User: How does a small protein hold a site where greasy side chains lie beside loops full of charges and hydrogen-bonding groups? The target is a VOC domain-containing protein from Actinomycetes, and the binder is a 70-residue minibinder.

Target sequence: MDVTRVLMVAPVRDIDIAVAWYERLLGRPADRRPMASLADWHLTASGWLQVFEDPAHAGSTLLNLEVPSLDEALSEVAERGLTAGPVQTGGVRTRFAALEDPDGNRVTLLENPVA

Starting binder: MSPAARRALRRADRAMRERGLSPDDILSLILYAAASSGGDPIFEFRVGGEVVPLTADEMEAVIRAIRARQ

Predicted complex (target, then binder):
């Protein structure tokens, strides 16, 4: 199976509340608002985040975001008013910390150990 | 609801009835159409091989109608 793009969906109850939260998480506005119920961030060339107003599934997603420095990422989100859980270690060198968006979607920030 | 949005909804309803698509499948196709748009205010909604061009507001109306079917 050849995958050419990942369109990762975070379903939310209120799109405007969620967009504000993801702007604080990512430190920038959405790249597009294609329609009133949808905002997208183009996180990489082939990896997009779609924040979508879908009350039936709100809070059902677990997102993993790899960052080059967990300490820098956590400092940045804290400056923008977000609270992460504690830094944990998964395996020998993988450091991670989790946040929850307003609907309970889990966002886990993971540090690339090869950096 | 505009005539184009009603046409798109009828095609989505037909696909759900005849091809066994769920409301969630239709919403996934809408999200894909939005990601495939190159910033054009017209979205190409594709269900059953036919394309219905929709504005952002028309697509939003279709989304609301499909969510009511979940």
């Amino acid at each position: 199976m050849d995958v050419t793009r990942v369109l990762m969906v975070a379903p939310v109850r209120d799109i405007d509340i969620a967009v504000a939260w993801y702007e604080r998480l990512l430190g920038r506005p959405a790249d597009r608002r294609p329609m009133a119920s949808l905002a997208d961030w183009h996180l990489t060339a082939s990896g997009w985040l779609q924040v979508f107003e879908d009350p039936a599934h709100a809070g059902s997603t677990l997102l993993n975001l790899e960052v080059p420095s967990l300490d820098e990422a956590l400092s940045e989100v804290a400056e923008r008013g977000l609270t992460a859980g504690p830094v944990q270690t998964g395996g020998v060198r993988t450091r991670f910390a989790a946040l929850e968006d307003p609907d309970g979607n889990r966002v886990t920030l993971l540090e690339n150990p090869v950096a | 609801m505009s005539p184009a949005a009603r046409r798109a909804l009828r095609r989505a309803d037909r696909a759900m009835r005849e091809r066994g698509l769920s409301p969630d499948d239709i919403l996934s196709l809408i999200l894909y159409a939005a990601a495939s748009s190159g910033g054009d205010p017209i979205f190409e909604f594709r269900v059953g091989g036919e394309v219905v061009p929709l504005t952002a507001d028309e697509m939003e109306a279709v989304i609301r109608a499909i969510r009511a079917r979940q």

Reply: It has to cover the nonpolar surface while offering partners to the polar groups it takes out of water. Every structure and binding outcome here is a prediction, with no measurement behind it.

At the start, the binder's second helix lies across the target's strand residues Leu7, Val9, Leu38, Trp48 and Phe52. Its third helix meets the target loop from Met35 to Ser37 and reaches target Glu53. Each mutant is built on the best binder so far, the incumbent, and compared with it.

User: What happens with leucine in place of Asp24 and aspartate in place of both Ile30 and Ala35?

Reply: The mutant ranks far lower, with no reliable binding geometry. Leucine cannot keep Asp24's hydrogen bond to target His57, and Ala35 rests against target Leu7 and Trp48, where a carboxylate is probably costly to bury. Ile30 only grazes target Met35. The effects of these second-helix changes cannot be separated.

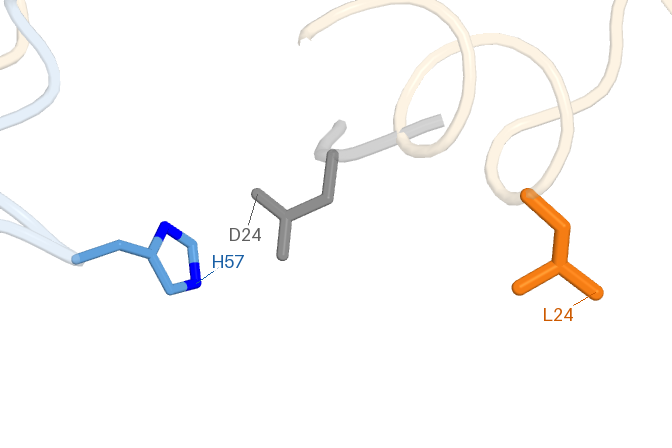
Leucine in place of Asp24, overlaid on the earlier pose near target His57, with the old side chain gray, the new one orange and the target blue. These views use one predicted model apiece and draw its polar contacts as dashes; a bond that most other predictions lack is treated as absent in the text.

User: And aspartate in place of both Ser36 and Glu60, with leucine in place of Ile63?

Reply: That is a large predicted loss. Glu60, on the third helix, hydrogen-bonds to the side chain and backbone of target Ser37, and the shorter aspartate may not reach. Ile63 sits against target Met35 and Phe52, while Ser36 brushes target Arg5. The mutant's placement is too uncertain to show what survives.

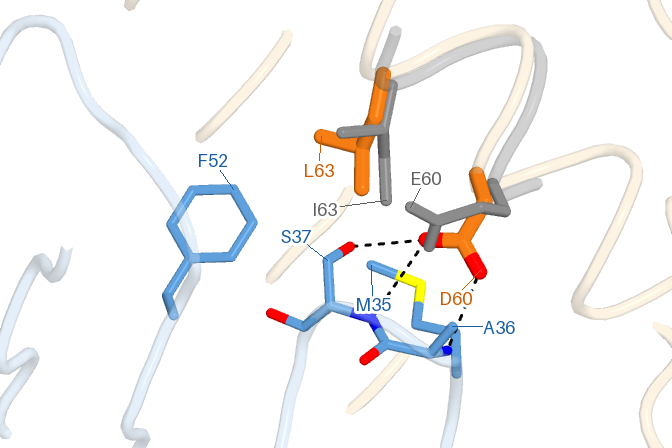
Aspartate in place of Glu60 and leucine in place of Ile63, with target Met35, Ala36, Ser37 and Phe52.

User: What about arginine in place of Asp13, tyrosine in place of Leu31 and serine in place of Ala35?

Reply: It ranks far lower and has no dependable pose. Leu31 nestles against target Val9, Leu38 and Phe52, where a rigid phenol may fit poorly. Serine brings a hydroxyl to the nonpolar spot beside target Leu7 and Trp48. Asp13, on the first helix, has no steady contact to lose.

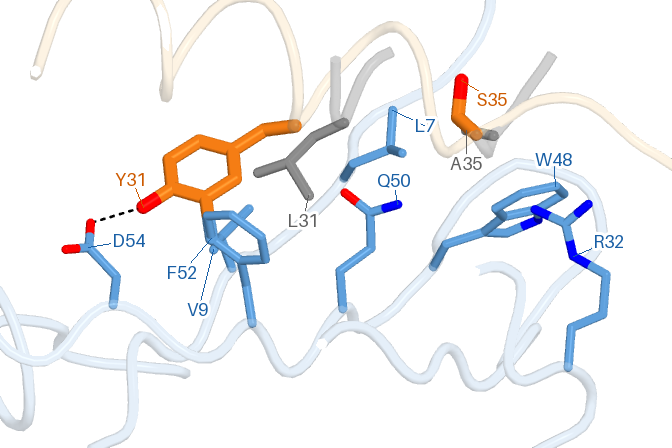
Tyrosine in place of Leu31 and serine in place of Ala35, with target residues including Leu7, Val9, Trp48 and Phe52.

User: Threonine in place of Leu31, glutamate in place of Arg67 and asparagine in place of Gln70?

Reply: The predicted loss is large, and the docking is unresolved. Arg67 forms a salt bridge with target Glu53, so glutamate plausibly turns attraction into repulsion. Threonine offers less nonpolar surface than leucine, and asparagine shortens the terminal side chain that hydrogen-bonds to target Asp54.

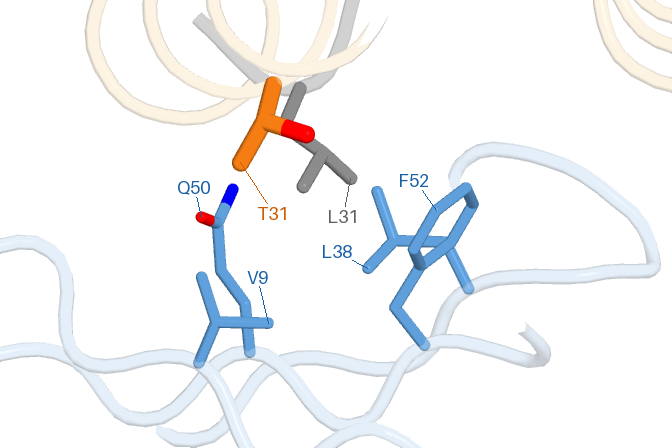
Threonine in place of Leu31, overlaid on the earlier pose among target Val9, Leu38, Gln50 and Phe52.

User: How about glutamate in place of Asp24, valine in place of Leu27 and tryptophan in place of Phe43?

Reply: This ranks lower, so the starting design remains the incumbent. Valine may fall short of target Phe52, which Leu27 touches. Phe43, on the binder's first strand, lies against target Pro34 and Met35, where tryptophan could be too bulky. Without a trustworthy pose, both ideas are tentative.

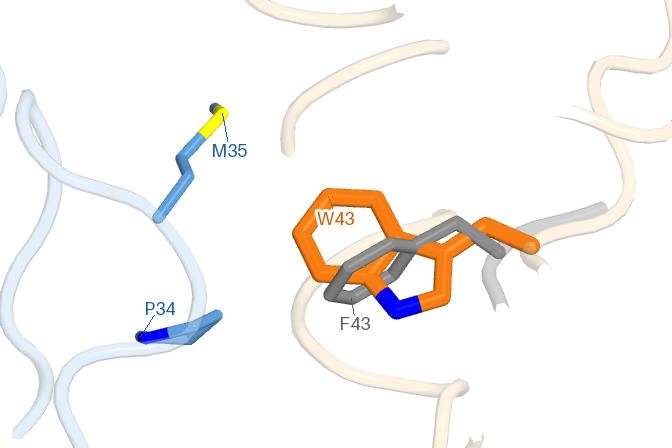
Tryptophan in place of Phe43, beside target Pro34 and Met35.

User: What about glutamate in place of Arg19, arginine in place of Leu31 and methionine in place of Phe43?

Reply: This is a large predicted gain, and all three changes carry forward. Arg31 keeps leucine's contacts with target Val9 and Phe52 and its backbone hydrogen bond to target Gln50, but now leans on Gln50 instead of target Leu38. Arginine's hydrocarbon stem and polar tip may suit this mixed surface.

Met43 retains target Met35 while easing off Pro34, and position 19 has no steady contact either way. Elsewhere, binder Ile30 settles onto target Met35, and binder Ser37 gains a hydrogen bond to target Arg32. No single change can take the credit.

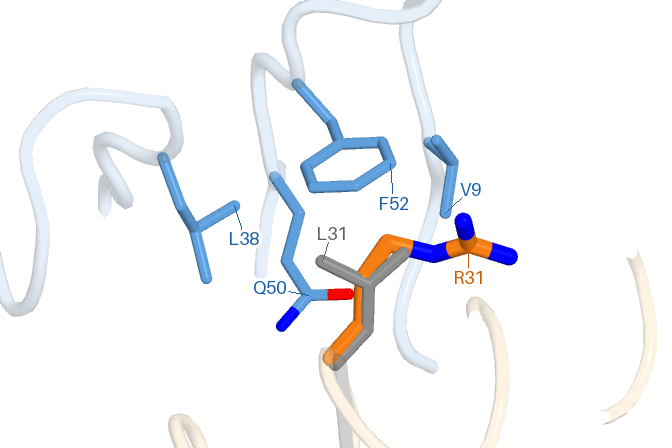
Arginine in place of Leu31, with target Val9, Leu38, Gln50 and Phe52.

User: Aspartate in place of Ser36, alanine in place of Glu60 and tyrosine in place of Gln70?

Reply: The mutant ranks far below the new incumbent and cannot be placed with confidence. Alanine removes the carboxylate that hydrogen-bonds to target Ser37, a likely cost. Tyrosine may also disrupt the bond from Gln70 to target Asp54.

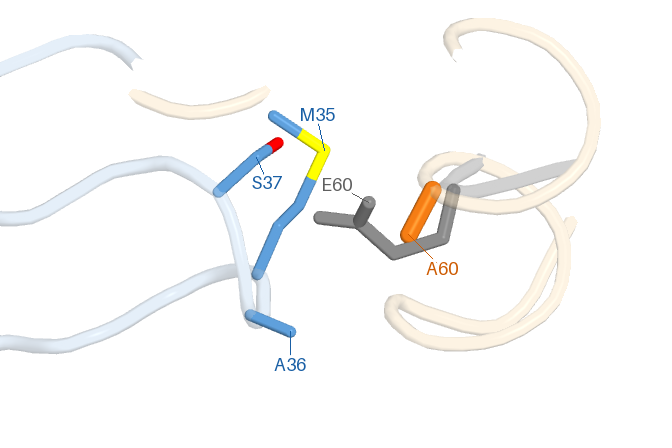
Alanine in place of Glu60, beside target Met35, Ala36 and Ser37.

User: Histidine in place of Tyr32, leucine in place of Ile63 and lysine in place of Arg67?

Reply: It ranks higher and becomes the incumbent, with all three changes kept. Leu63 touches target Met35 and Phe52, as isoleucine does. Lys67 preserves the hydrogen bond to the backbone of target Glu53 but drops the salt bridge, and His32 gives up tyrosine's faint touch on target Arg5 and Leu7. Packing also fades between binder Ala35 and target Leu7, and between binder Met43 and target Met35. These contacts do not explain the gain.

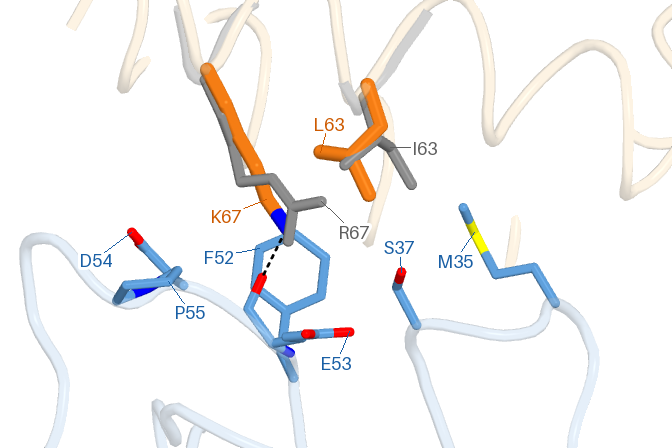
Lysine in place of Arg67 and leucine in place of Ile63, with target residues including Met35, Phe52 and Glu53.

User: What follows from alanine in place of Arg31, aspartate in place of Glu60 and phenylalanine in place of Leu63?

Reply: A large predicted loss follows, with no settled pose. Alanine lacks the length to cover target Val9, Gln50 and Phe52. In the incumbent, Glu60 also hydrogen-bonds to the backbone of target Ala36, an arrangement aspartate may be too short for. Phenylalanine could crowd target Met35 and Phe52.

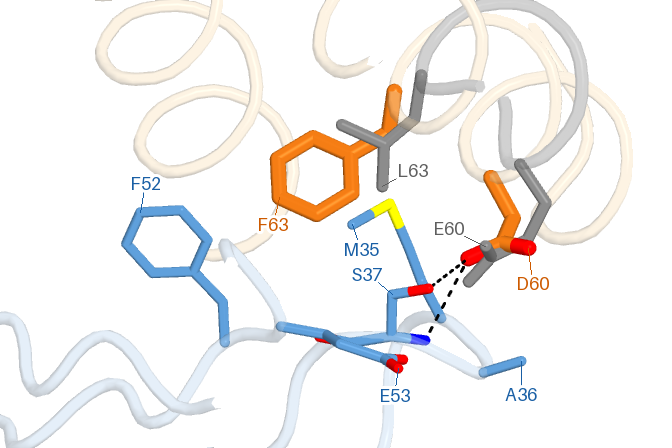
Aspartate in place of Glu60 and phenylalanine in place of Leu63, with target Met35, Ala36, Ser37, Phe52 and Glu53.

User: And leucine in place of Arg31, proline in place of Glu60 and lysine in place of Leu63?

Reply: That ranks far lower, and its geometry is uncertain. Leucine at 31 is compatible with the starting pose, so suspicion falls more on the others. Proline removes Glu60's hydrogen bonds and may distort the third helix, while lysine brings charge toward nonpolar target Met35 and Phe52.

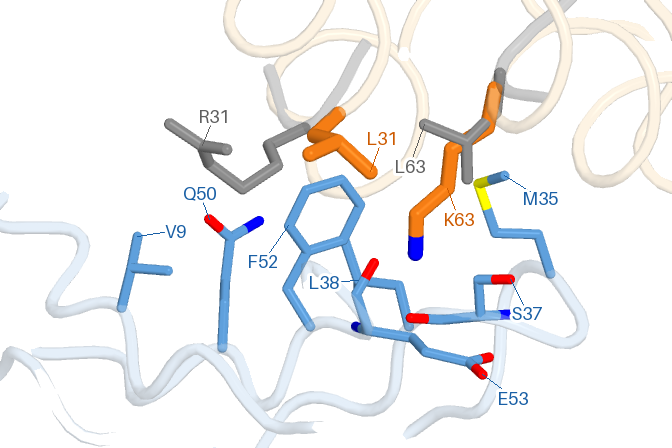
Leucine in place of Arg31 and lysine in place of Leu63, overlaid on the earlier pose with target residues including Val9, Met35 and Phe52.

User: Tyrosine in place of Asp24, isoleucine in place of Arg31 and methionine in place of Glu60?

Reply: Together they give a large predicted loss and no credible complex. Tyrosine removes a negative charge near target Asp54, but may sacrifice the bond to target His57. Branched isoleucine lacks arginine's reach, and methionine has roughly glutamate's length without its hydrogen-bonding oxygens.

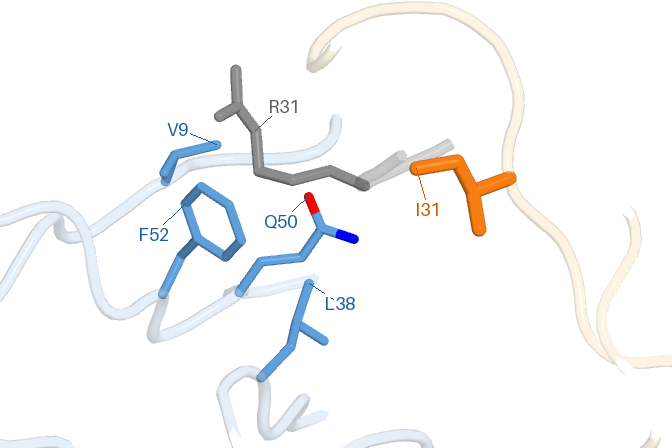
Isoleucine in place of Arg31, overlaid on the earlier pose near target Val9, Leu38, Gln50 and Phe52.

User: How about glutamate in place of Asp24, glutamine in place of Glu60 and lysine in place of Gln70?

Reply: This mutant ranks far lower. Gln60 keeps the hydrogen bonds to target Ala36 and Ser37, though a neutral amide may make them weaker. Glu24 rests against target His57 without hydrogen-bonding, Lys70 loses the bond to target Asp54 and only skims His57, and binder Arg31 stops leaning on target Gln50. The loss may be spread across these sites.

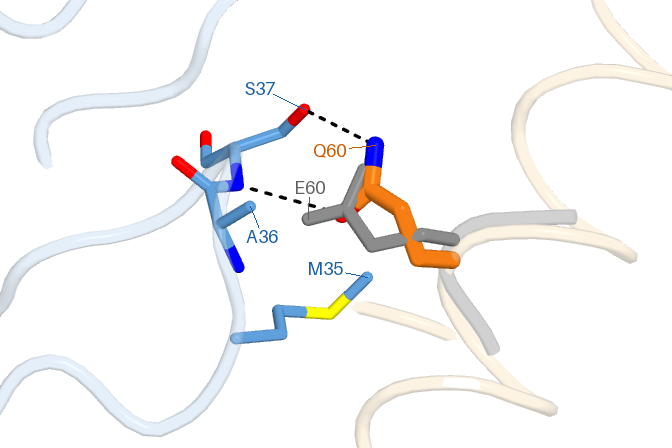
Glutamine in place of Glu60, with target Met35, Ala36 and Ser37.

User: Asparagine in place of both Arg31 and the binder's Ser37, with methionine in place of Gln70?

Reply: The predicted loss is large, leaving no clear binding mode. Asparagine is probably too short and polar to cover target Val9 and Phe52. The other changes alter the hydrogen-bond partners of target Arg32 and Asp54.

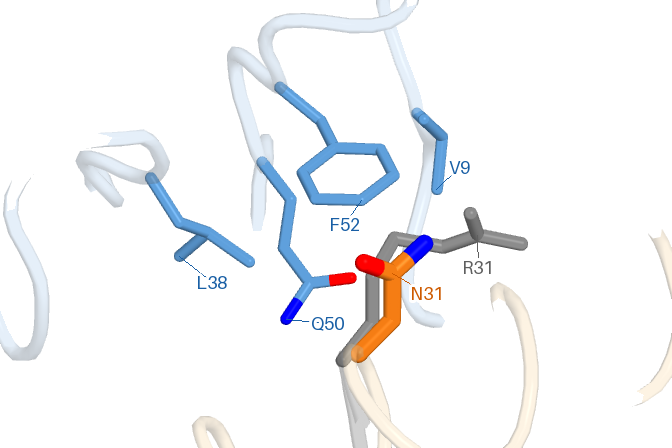
Asparagine in place of Arg31, among target Val9, Leu38, Gln50 and Phe52.

User: What about phenylalanine in place of Leu27, tyrosine in place of Ala34 and glutamine in place of Glu60?

Reply: It ranks far lower, without a reliable pose. Ala34 sits against target Pro34 while its backbone hydrogen-bonds to target Arg32, so tyrosine may push the helix away. Phenylalanine adds bulk beside target Phe52, and glutamine removes the charge facing target Ser37.

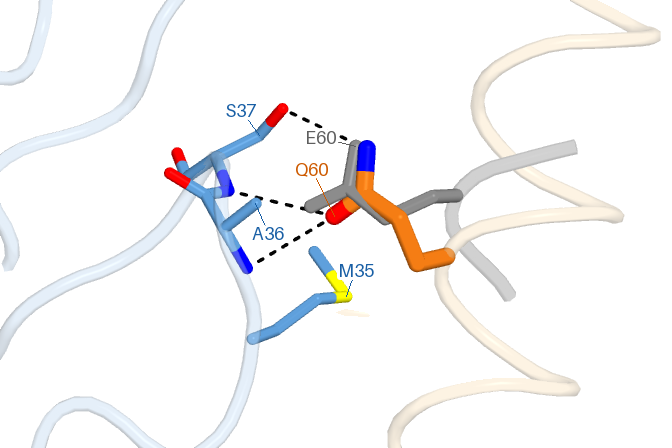
Glutamine in place of Glu60, next to target Met35, Ala36 and Ser37.

User: And histidine in place of each of Arg31, Glu60 and Gln70?

Reply: That brings a large predicted loss, and the new contacts are uncertain. A compact ring replaces long, flexible side chains that reach target Phe52, Ser37 and Asp54 respectively. Histidine can hydrogen-bond, but perhaps not at the same distances and angles.

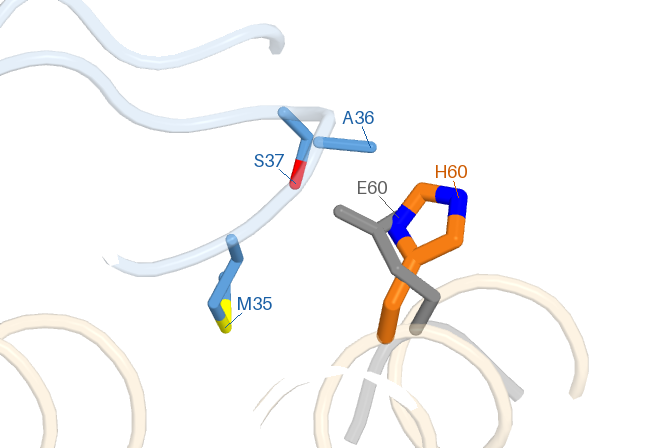
Histidine in place of Glu60, with target Met35, Ala36 and Ser37.

User: Valine in place of Gly38, with histidine in place of both Glu60 and Lys67?

Reply: The mutant ranks lower. Val38, in a binder loop, meets target Trp48, whereas glycine only brushes target Arg32. His67 keeps the bond to the backbone of target Glu53 and adds contact with target Asp54 and Pro55. Binder Ala35 regains target Leu7, and binder Asp24 no longer sits close to the like charge of target Asp54.

However, His60 loses the bonds to the target loop's backbone, keeping the one to its Ser37 side chain. Binder Ser37 and Gln70 lose their hydrogen bonds too. The added packing apparently fails to make up for these.

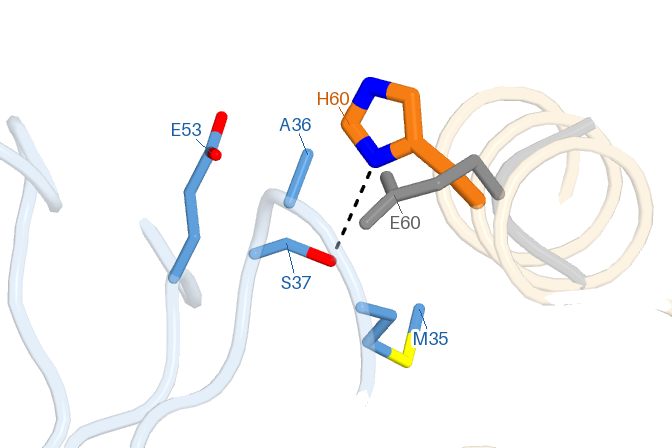
Histidine in place of Glu60, with target Met35, Ala36, Ser37 and Glu53.

User: What about tyrosine in place of Arg31, proline in place of Ala34 and valine in place of Met43?

Reply: It ranks far lower and lacks a convincing pose. Proline may bend the second helix where it meets target Arg32 and Pro34, and tyrosine may not follow arginine's path across target Val9 and Phe52. Met43 has only glancing contacts to lose.

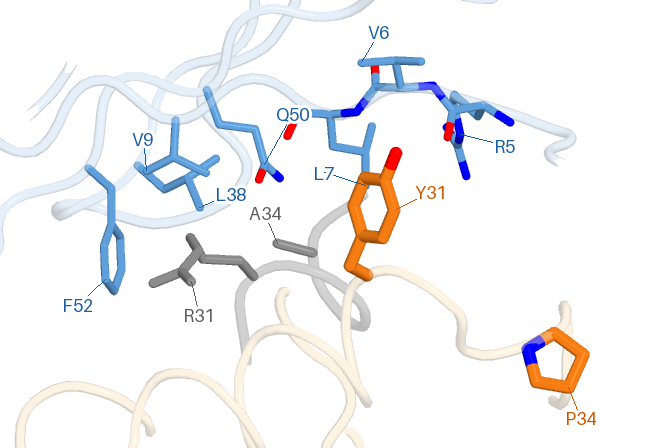
Tyrosine in place of Arg31 and proline in place of Ala34, overlaid on the earlier pose with target residues including Leu7, Val9, Gln50 and Phe52.

User: Which design ranks highest overall?

Reply: The incumbent carrying Glu19, Arg31, His32, Met43, Leu63 and Lys67. It ranks far higher than the start, and its interface is predicted with confidence.

Final binder: MSPAARRALRRADRAMREEGLSPDDILSLIRHAAASSGGDPIMEFRVGGEVVPLTADEMEAVLRAIKARQ

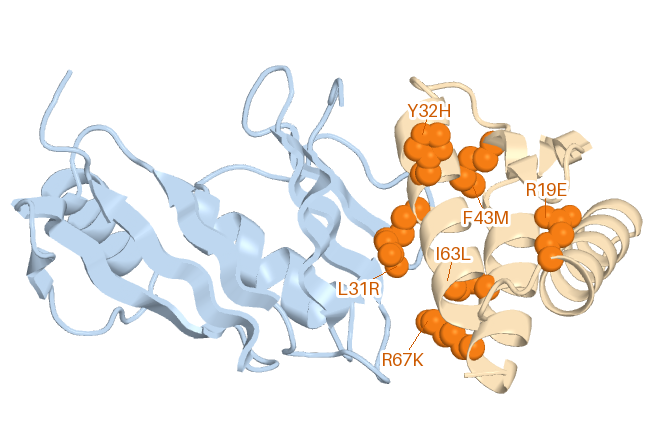
The whole final complex, with the target pale blue, the binder pale orange and side chains that differ from the start as orange spheres.

User: What does this target want from a binder?

Reply: The predictions favor nonpolar cover for target Met35 and Phe52, supplied by binder Leu27, Ile30, Ala56, Met59 and Leu63, with hydrogen bonds around it. They favor a long arginine at binder position 31, across target Val9, Gln50 and Phe52, and glutamate at 60, engaging target Ala36 and Ser37. Every mutant replacing Arg31 or Glu60 ranks lower, although always alongside other changes.

The favored binder also keeps small alanines at 34 and 35, against target Pro34 and Trp48. Its Asp24, Ser37, Lys67 and Gln70 provide polar partners for target His57, Arg32, Glu53 and Asp54 respectively. As far as combined changes can show, the predictions argue against proline in the contacting helices, bulky rings at binder positions 31 and 34, polar side chains at 35 and 63, an acid facing target Glu53, and trading hydrogen bonds for extra packing.